# Nanobody mutations against a PqqD family protein

The target is a PqqD family protein from Janibacter.

Target sequence: MTHWRIAPGVAWVGDAHRVALVDTRRGAQAVPMHVQAPFAALWTALGDGPVAQADLEVAAAGVVDEGEVVAFVASFVESLGGLGVVEEVTP

Starting nanobody: EVQLVESGGGLVQPGGSLRLSCAASGFTDDIPVMAWYRQAPGKGRELVAGIYRSRITYYADSVKGRFTISRDNAKNTLYLQMNSLRPEDTAVYYCAASEVDGLFESDLRHWGQGTLVTVSS

In silico complex, binder last:
Amino acid sequence: MTHWRIAPGVAWVGDAHRVALVDTRRGAQAVPMHVQAPFAALWTALGDGPVAQADLEVAAAGVVDEGEVVAFVASFVESLGGLGVVEEVTP
Amino acid sequence: EVQLVESGGGLVQPGGSLRLSCAASGFTDDIPVMAWYRQAPGKGRELVAGIYRSRITYYADSVKGRFTISRDNAKNTLYLQMNSLRPEDTAVYYCAASEVDGLFESDLRHWGQGTLVTVSS
């Protein structure tokens, strides 16, 4: 089962409506980024721990229509994973 | 070349309604995110409403229940139906779009020139 976490070194504040994050690993090149709703809700669902992708899908069901849950979560982890701010965790 | 063209702005009395349109052209694929922003004189630009992945809608608290965002994917046209308008809704309204997932505010790289909405007696 695939698990995801916020990458170590990424600082963030916010709530389900809006999140501000900074990838501190970029040093002087770090730029604050603001995650919009509805994606901020998924970010807060990651919280402090590894979260199973199925549990992200449960959280997404409160945000998007049932038929969009899988694609919404996949888009979220793919995009943030590509930036390196969210990463897959292997048990 | 991507273009966004807003229309439908104008002068309207408080309590009135107005429908904004944004025609999008030059996109080769689906447009993951389209949104309406507004900027009142002397204030910063703020998100009014957005559509993500053609179905996921978001509304600022100040417009919930009064504004409805919708999109005609066949025409690549974004709409904003504004009901129960108030003087504080007076602003230039901008259409914005992202060719990527639009998770970040900075992903909105395409903007129209804006259409003025004035709500006054």

All structures and binding effects here are computed predictions, not laboratory measurements.

## I56Y/E105D

The binder's I56, in CDR2, rests against target V64 and F72. Its E105, in CDR3, forms a salt bridge with target R18 and a backbone hydrogen bond with H34. What happens when the first grows and the second shortens?

Prediction: Computed binding goes down. No reliable bound structure emerges, so explanations are inferences: tyrosine may crowd the nonpolar patch, or aspartate may fall short of R18. The starting design remains the template, the base for each variant until one improves on it.

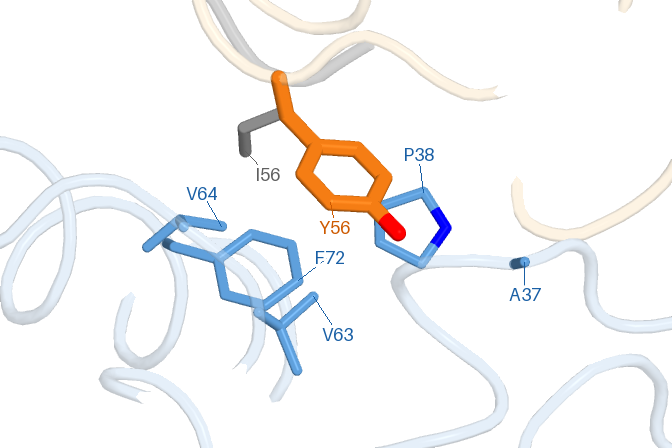
I56Y overlaid on the template pose near target V64 and F72, with the old side chain gray, the new orange and target residues blue. In every panel, a dashed line is a polar contact in that particular model; some don't hold up in repeat predictions, and the text doesn't count them.

## I56V/G102Q

What if I56 offers target V64 and F72 one carbon less, while CDR3's G102, whose backbone bonds to target Q36, acquires a side chain?

Prediction: The predicted loss is large, and the binder's placement is uncertain. Valine may leave a gap, or glutamine may hinder a backbone shape that glycine allows.

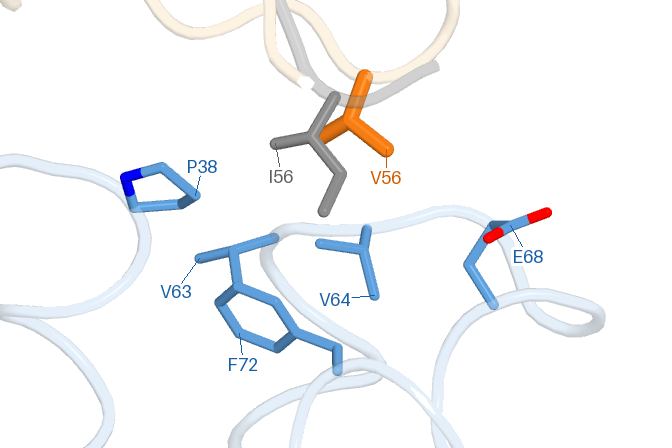
I56V beside target V63, V64 and F72.

## Y52I/R53Q

In CDR2, Y52 lies against target P38 and F39, and R53 hydrogen-bonds to target S75. Can isoleucine and glutamine stand in?

Prediction: The pair is predicted to diminish binding. The new contacts are unresolved, but a branched side chain may cover the proline and phenylalanine less well than a flat ring.

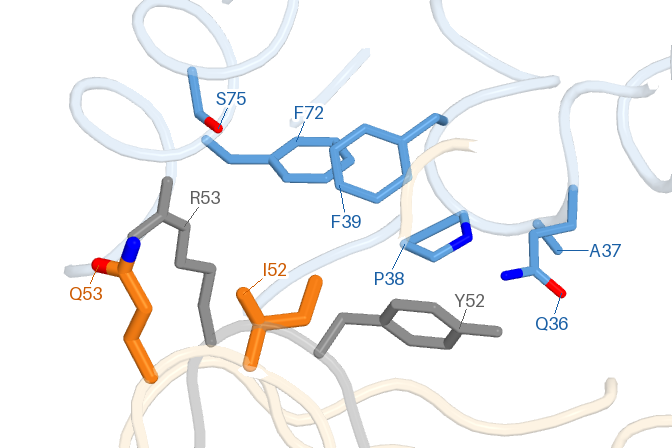
Y52I/R53Q with target P38, F39 and S75.

## R53Y/E105H

Can rings replace the charged R53 and E105, which engage target S75 and R18 respectively?

Prediction: The modelled interaction gets much weaker, with no dependable pose. Histidine cannot supply a negative charge opposite R18, a plausible cost, although the tyrosine may also contribute.

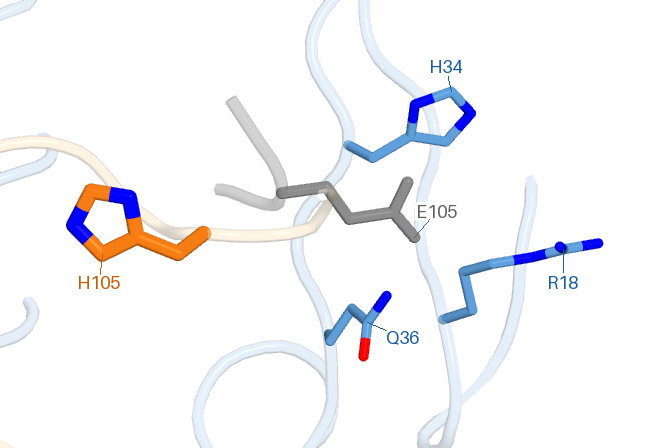
E105H near target R18, H34 and Q36.

## D101N/L103V/F104G

In CDR3, D101 hydrogen-bonds to target S79, L103 contacts target F39, F76, S79 and L80, and F104 nestles among target M33, V35, L80 and L83. What follows from neutralizing the first and shrinking the others?

Prediction: Computed binding drops steeply. No clear complex forms in the model. Removing the F104 ring from its hydrophobic surroundings is the likeliest cause, though it is not tested alone.

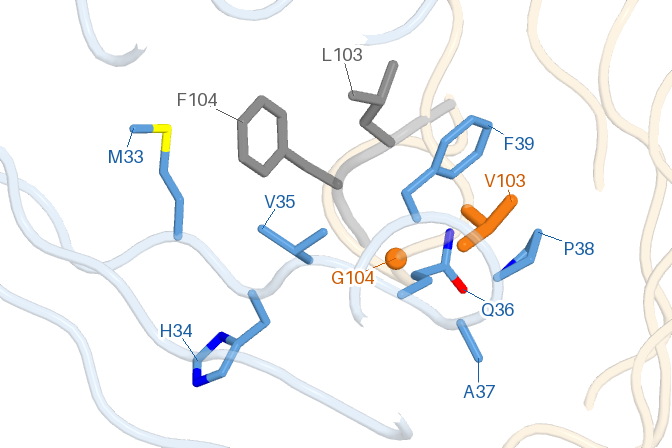
L103V/F104G overlaid on the template pose near target M33, V35 and F39.

## R55H/D101Q/E105L

CDR2's R55 forms a salt bridge with target E68, while D101 and E105 engage target S79 and R18. How does the binder fare without these charges?

Prediction: The variant is predicted to be very damaging. Its geometry is uncertain, but giving up both salt bridges could explain the result.

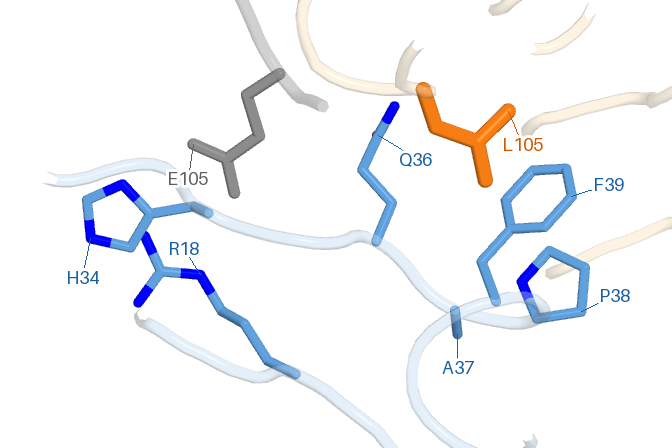
E105L overlaid on the template pose near target R18 and H34.

## Y52T/E105D/L108V

Y52 covers target P38 and F39, E105 pairs with target R18, and CDR3's L108 only grazes target Q36. What if all three get smaller?

Prediction: A large predicted loss follows, without a settled pose. Threonine and aspartate may be too short to reach the old partners.

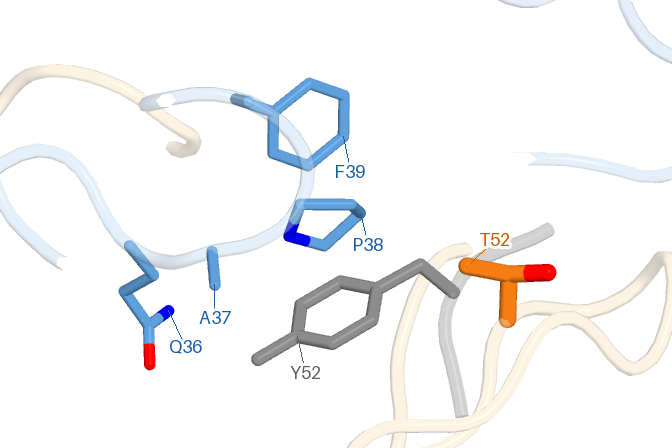
Y52T overlaid on the template pose near target P38 and F39.

## R53G/L103F/F104I

R53 bonds to target S75, while L103 and F104 share the hydrophobic surface around target L80. What comes of removing the arginine side chain and moving the ring one position earlier?

Prediction: Computed binding falls sharply. Contacts cannot be assigned, but this surface may need particular shapes as well as hydrophobicity. Glycine could also loosen CDR2.

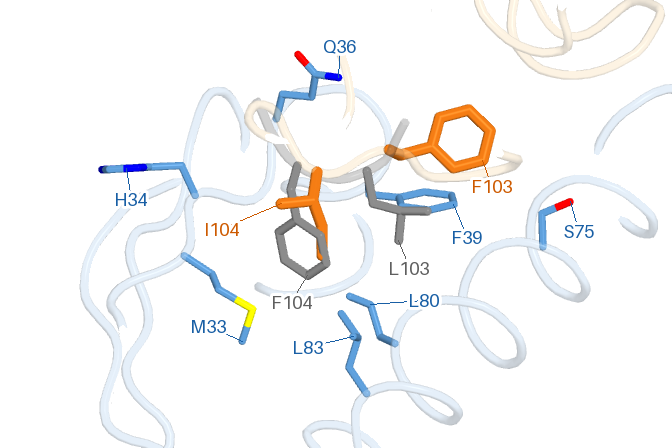
L103F/F104I among target M33, F39, L80 and L83.

## Y52M/R55Y/F104N

Y52 meets target P38, R55 pairs with target E68, and F104 covers target M33 and V35. Do methionine, tyrosine and asparagine suit these sites?

Prediction: The modelled interaction gets weaker, and its arrangement is unclear. Small, polar asparagine is probably a poor match for the nonpolar surface under F104.

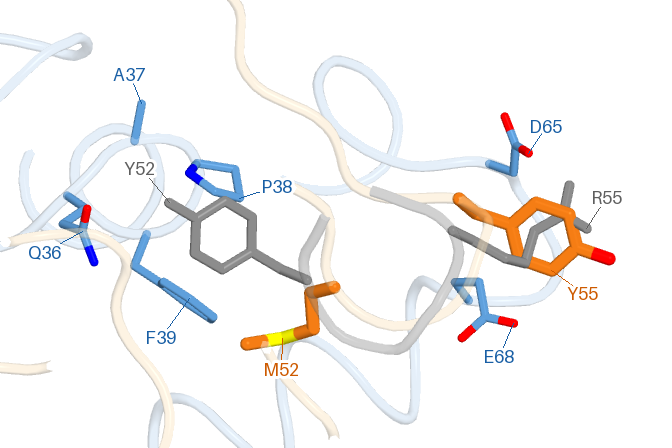
Y52M/R55Y overlaid on the template pose near target P38, F39 and E68.

## Y52T/R53S/R55N

Y52, R53 and R55 reach target P38, S75 and E68 respectively. What if CDR2 presents short polar side chains instead?

Prediction: This combination is predicted to be damaging. With no trustworthy pose, lost ring packing and shorter reach are only possible explanations.

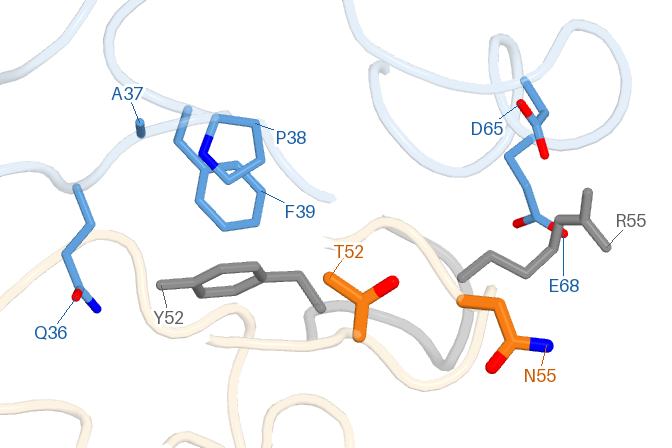
Y52T/R55N overlaid on the template pose near target P38, F39 and E68.

## G102Y/L103W

G102 and L103 both hydrogen-bond to target Q36 through their backbones. How do large aromatics behave here?

Prediction: They are predicted to diminish binding greatly. The model finds no convincing fit, perhaps because the added bulk keeps the loop from lying against the target strand.

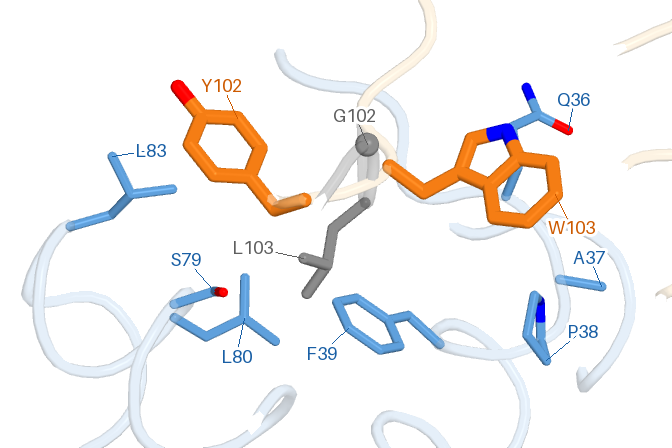
G102Y/L103W beside target Q36, F39 and L80.

## D29F/L103V/S106E

Neither D29 in CDR1 nor S106 in CDR3 touches the target consistently, whereas L103 contacts target F39, F76, S79 and L80. What happens when all three change?

Prediction: Computed binding goes up, and this variant becomes the template. E106 lies against target M33 and H34, hydrogen-bonding to both the backbone and side chain of H34. V103 keeps target F39 and L80 but loses its backbone bond to Q36, and F29 finds no steady partner. Elsewhere, binder I56 and Y58 add target A71 and V63 respectively, while R53 loses its bond to target S75. Glutamate's longer reach plausibly drives the gain, though the mutations are not separated.

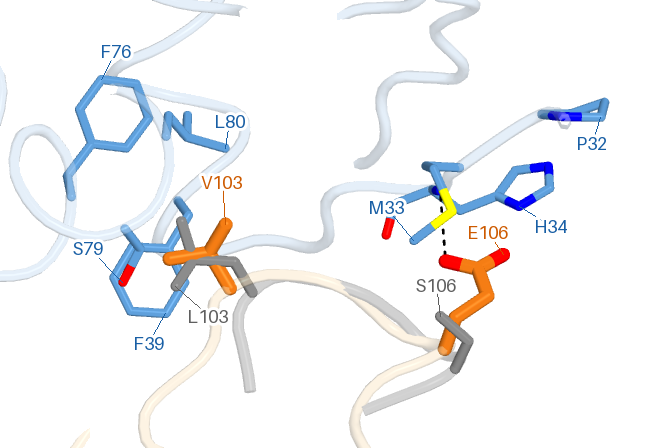
L103V/S106E with target M33, H34, F39 and L80.

## Y58F/E106S

CDR2's Y58 rests on target A37, P38 and V63, and E106 bonds to target H34. What if the tyrosine sheds its hydroxyl and position 106 returns to serine?

Prediction: The result is a large predicted loss. F58 keeps A37 and P38 but loses V63, and S106 makes no lasting contact. Backbone bonds from binder residues 102–104 to target Q36 appear but do not compensate. This supports a role for E106 without excluding one for the hydroxyl.

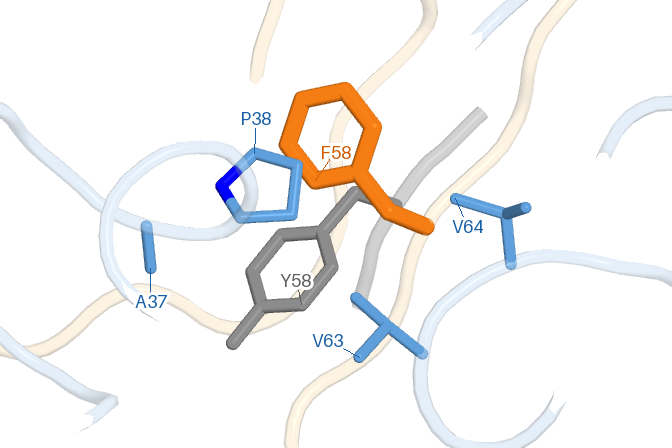
Y58F beside target A37, P38 and V63.

## R55H/E105N/E106V

R55 now only brushes target E68 and A71, while E105 pairs with target R18 and E106 bonds to target H34. Can histidine, asparagine and valine take over?

Prediction: The modelled interaction weakens greatly, leaving no well-defined pose. The glutamates seem the likelier loss, since asparagine cannot form a salt bridge and valine's side chain cannot hydrogen-bond.

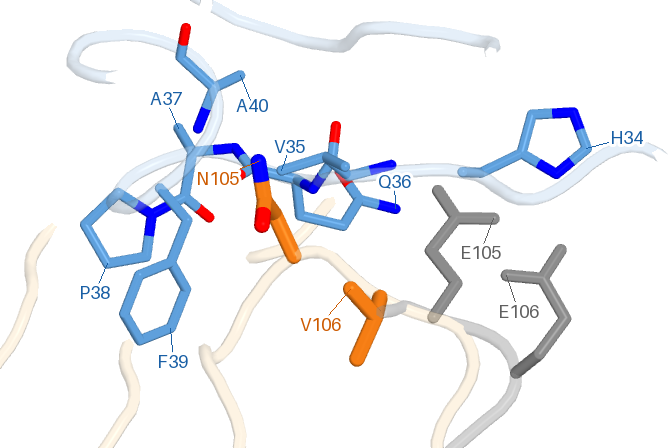
E105N/E106V overlaid on the template pose near target H34, V35 and Q36.

## Y52F/Y58E

Y52 contacts target P38 and F39, and Y58 covers target A37, P38 and V63. What if one loses its hydroxyl and the other becomes an acid?

Prediction: Computed binding goes far down. The structure is unresolved, but replacing a ring with a charge on the nonpolar patch under position 58 is probably costly.

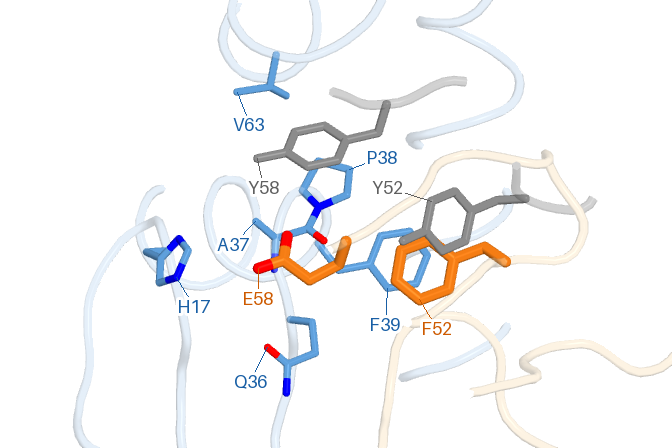
Y52F/Y58E near target A37, P38, F39 and V63.

## D101Y/V103L

D101 bonds through its backbone to target S79, and V103 touches target F39 and L80. What does tyrosine do alongside a return to leucine?

Prediction: The pair is predicted to be strongly damaging, with no reliable contacts to explain why. Leucine fits in the starting design, which casts suspicion on the bulky tyrosine, although the template has since changed.

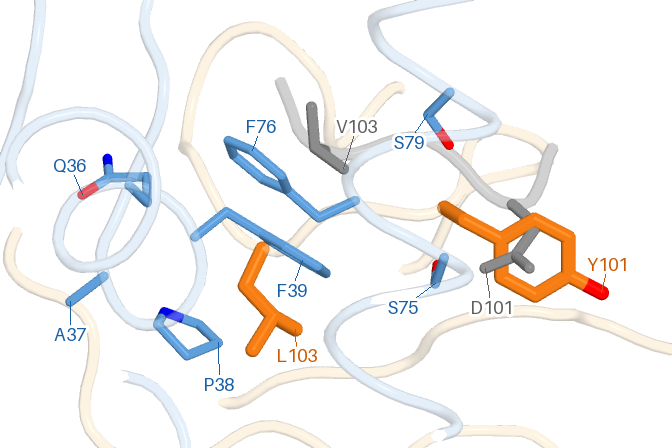
D101Y/V103L overlaid on the template pose near target F39, F76 and S79.

## Y52F/T57H

Y52 sits against target P38 and F39, while CDR2's T57 only skims target V64. How do phenylalanine and histidine compare?

Prediction: They are predicted to boost binding, and both join the template. F52 retains P38 and F39, suggesting that the hydroxyl is dispensable. H57 leans on target E68 and hydrogen-bonds to it through backbone and side chain, a likely source of the gain because histidine can donate a bond to a carboxylate. Binder R53 also gains a salt bridge with target E78, while D101 and G102 gain hydrogen bonds to target S79 and Q36 respectively.

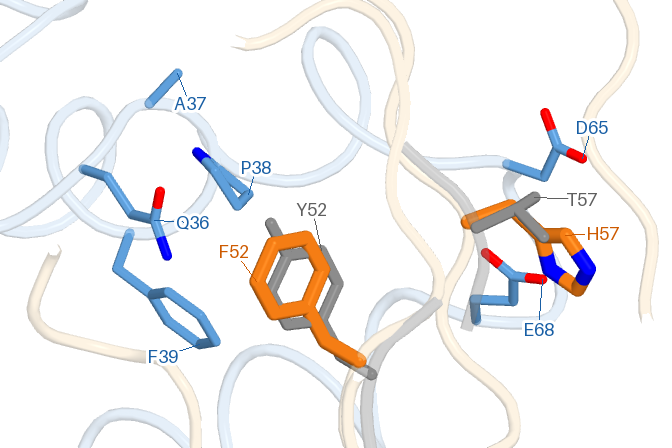
Y52F/T57H with target P38, F39 and E68.

## V103I/F104M

V103 touches target F39 and L80 and again bonds to the Q36 backbone. F104 spans target M33, H34, V35, L80 and L83. What if the first grows and the second becomes a flexible chain?

Prediction: Computed binding goes down. I103 adds target F76, but M104 keeps only M33 and V35, and binder H57 no longer packs against target E68. Methionine seems unable to bridge the target's strand and helix as the ring does.

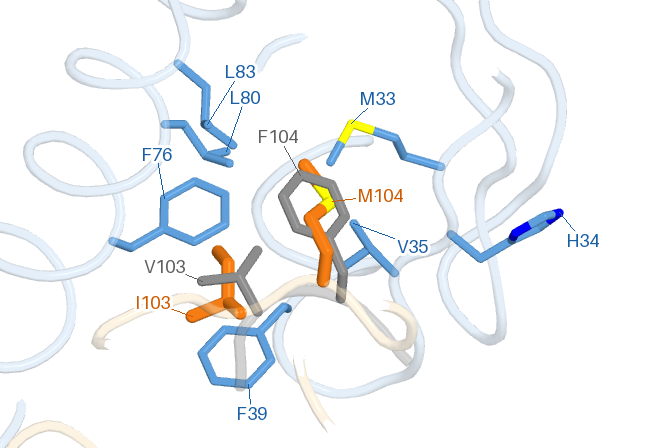
V103I/F104M among target M33, V35, F76, L80 and L83.

## F52V/E106R

F52 covers target P38 and F39, and E106 engages target M33 and H34. What follows from removing the ring and reversing the charge?

Prediction: The predicted loss is large, with no credible pose. Valine may cover too little surface, and arginine cannot accept hydrogen bonds as glutamate does.

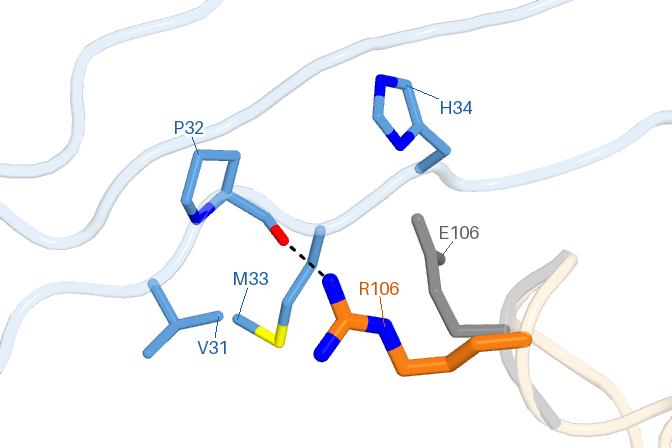
E106R near target P32, M33 and H34.

## D29F/Y52F/T57H/L103V/S106E

The best design carries these five mutations. It is predicted to bind far better than the start, with moderate confidence in its modelled interface.

Final sequence: EVQLVESGGGLVQPGGSLRLSCAASGFTFDIPVMAWYRQAPGKGRELVAGIFRSRIHYYADSVKGRFTISRDNAKNTLYLQMNSLRPEDTAVYYCAASEVDGVFEEDLRHWGQGTLVTVSS

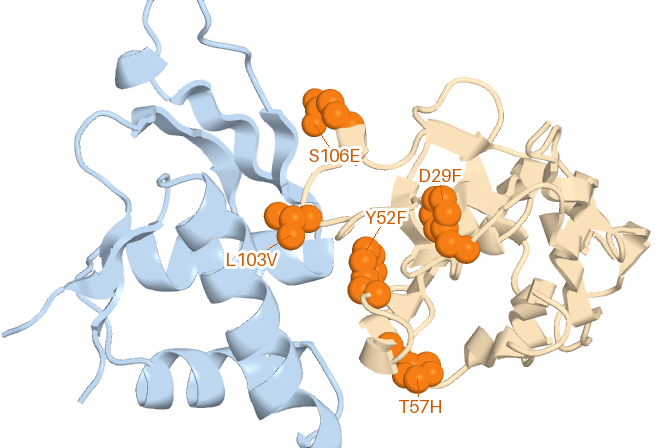
The final complex, with the target pale blue, the binder pale orange and the mutated side chains as orange spheres.

## What this target wants from a binder

The predictions favor a CDR3 whose backbone hydrogen-bonds along target H34 to Q36. Glycine suits binder position 102, a compact aliphatic residue suits 103, and phenylalanine at 104 links target M33 and V35 with L80 and L83. Acidic residues flank this core: D101 for target S79, E105 for target R18 and E106 for target H34. Framework Y37 adds a bond to target Q36.

In CDR2, they favor aromatic rings at 52 and 58 around target P38, isoleucine at 56 against target V64 and F72, histidine at 57 facing target E68, and arginine at 53 near target E78. Binder F29 has no evident interface role.

Predicted losses accompany bulky aromatics at binder positions 101–103, ring removal at 52, 58 or 104, and replacement of either glutamate at 105 or 106. These are the changes to avoid, bearing in mind that each is inferred from mutations made in combination.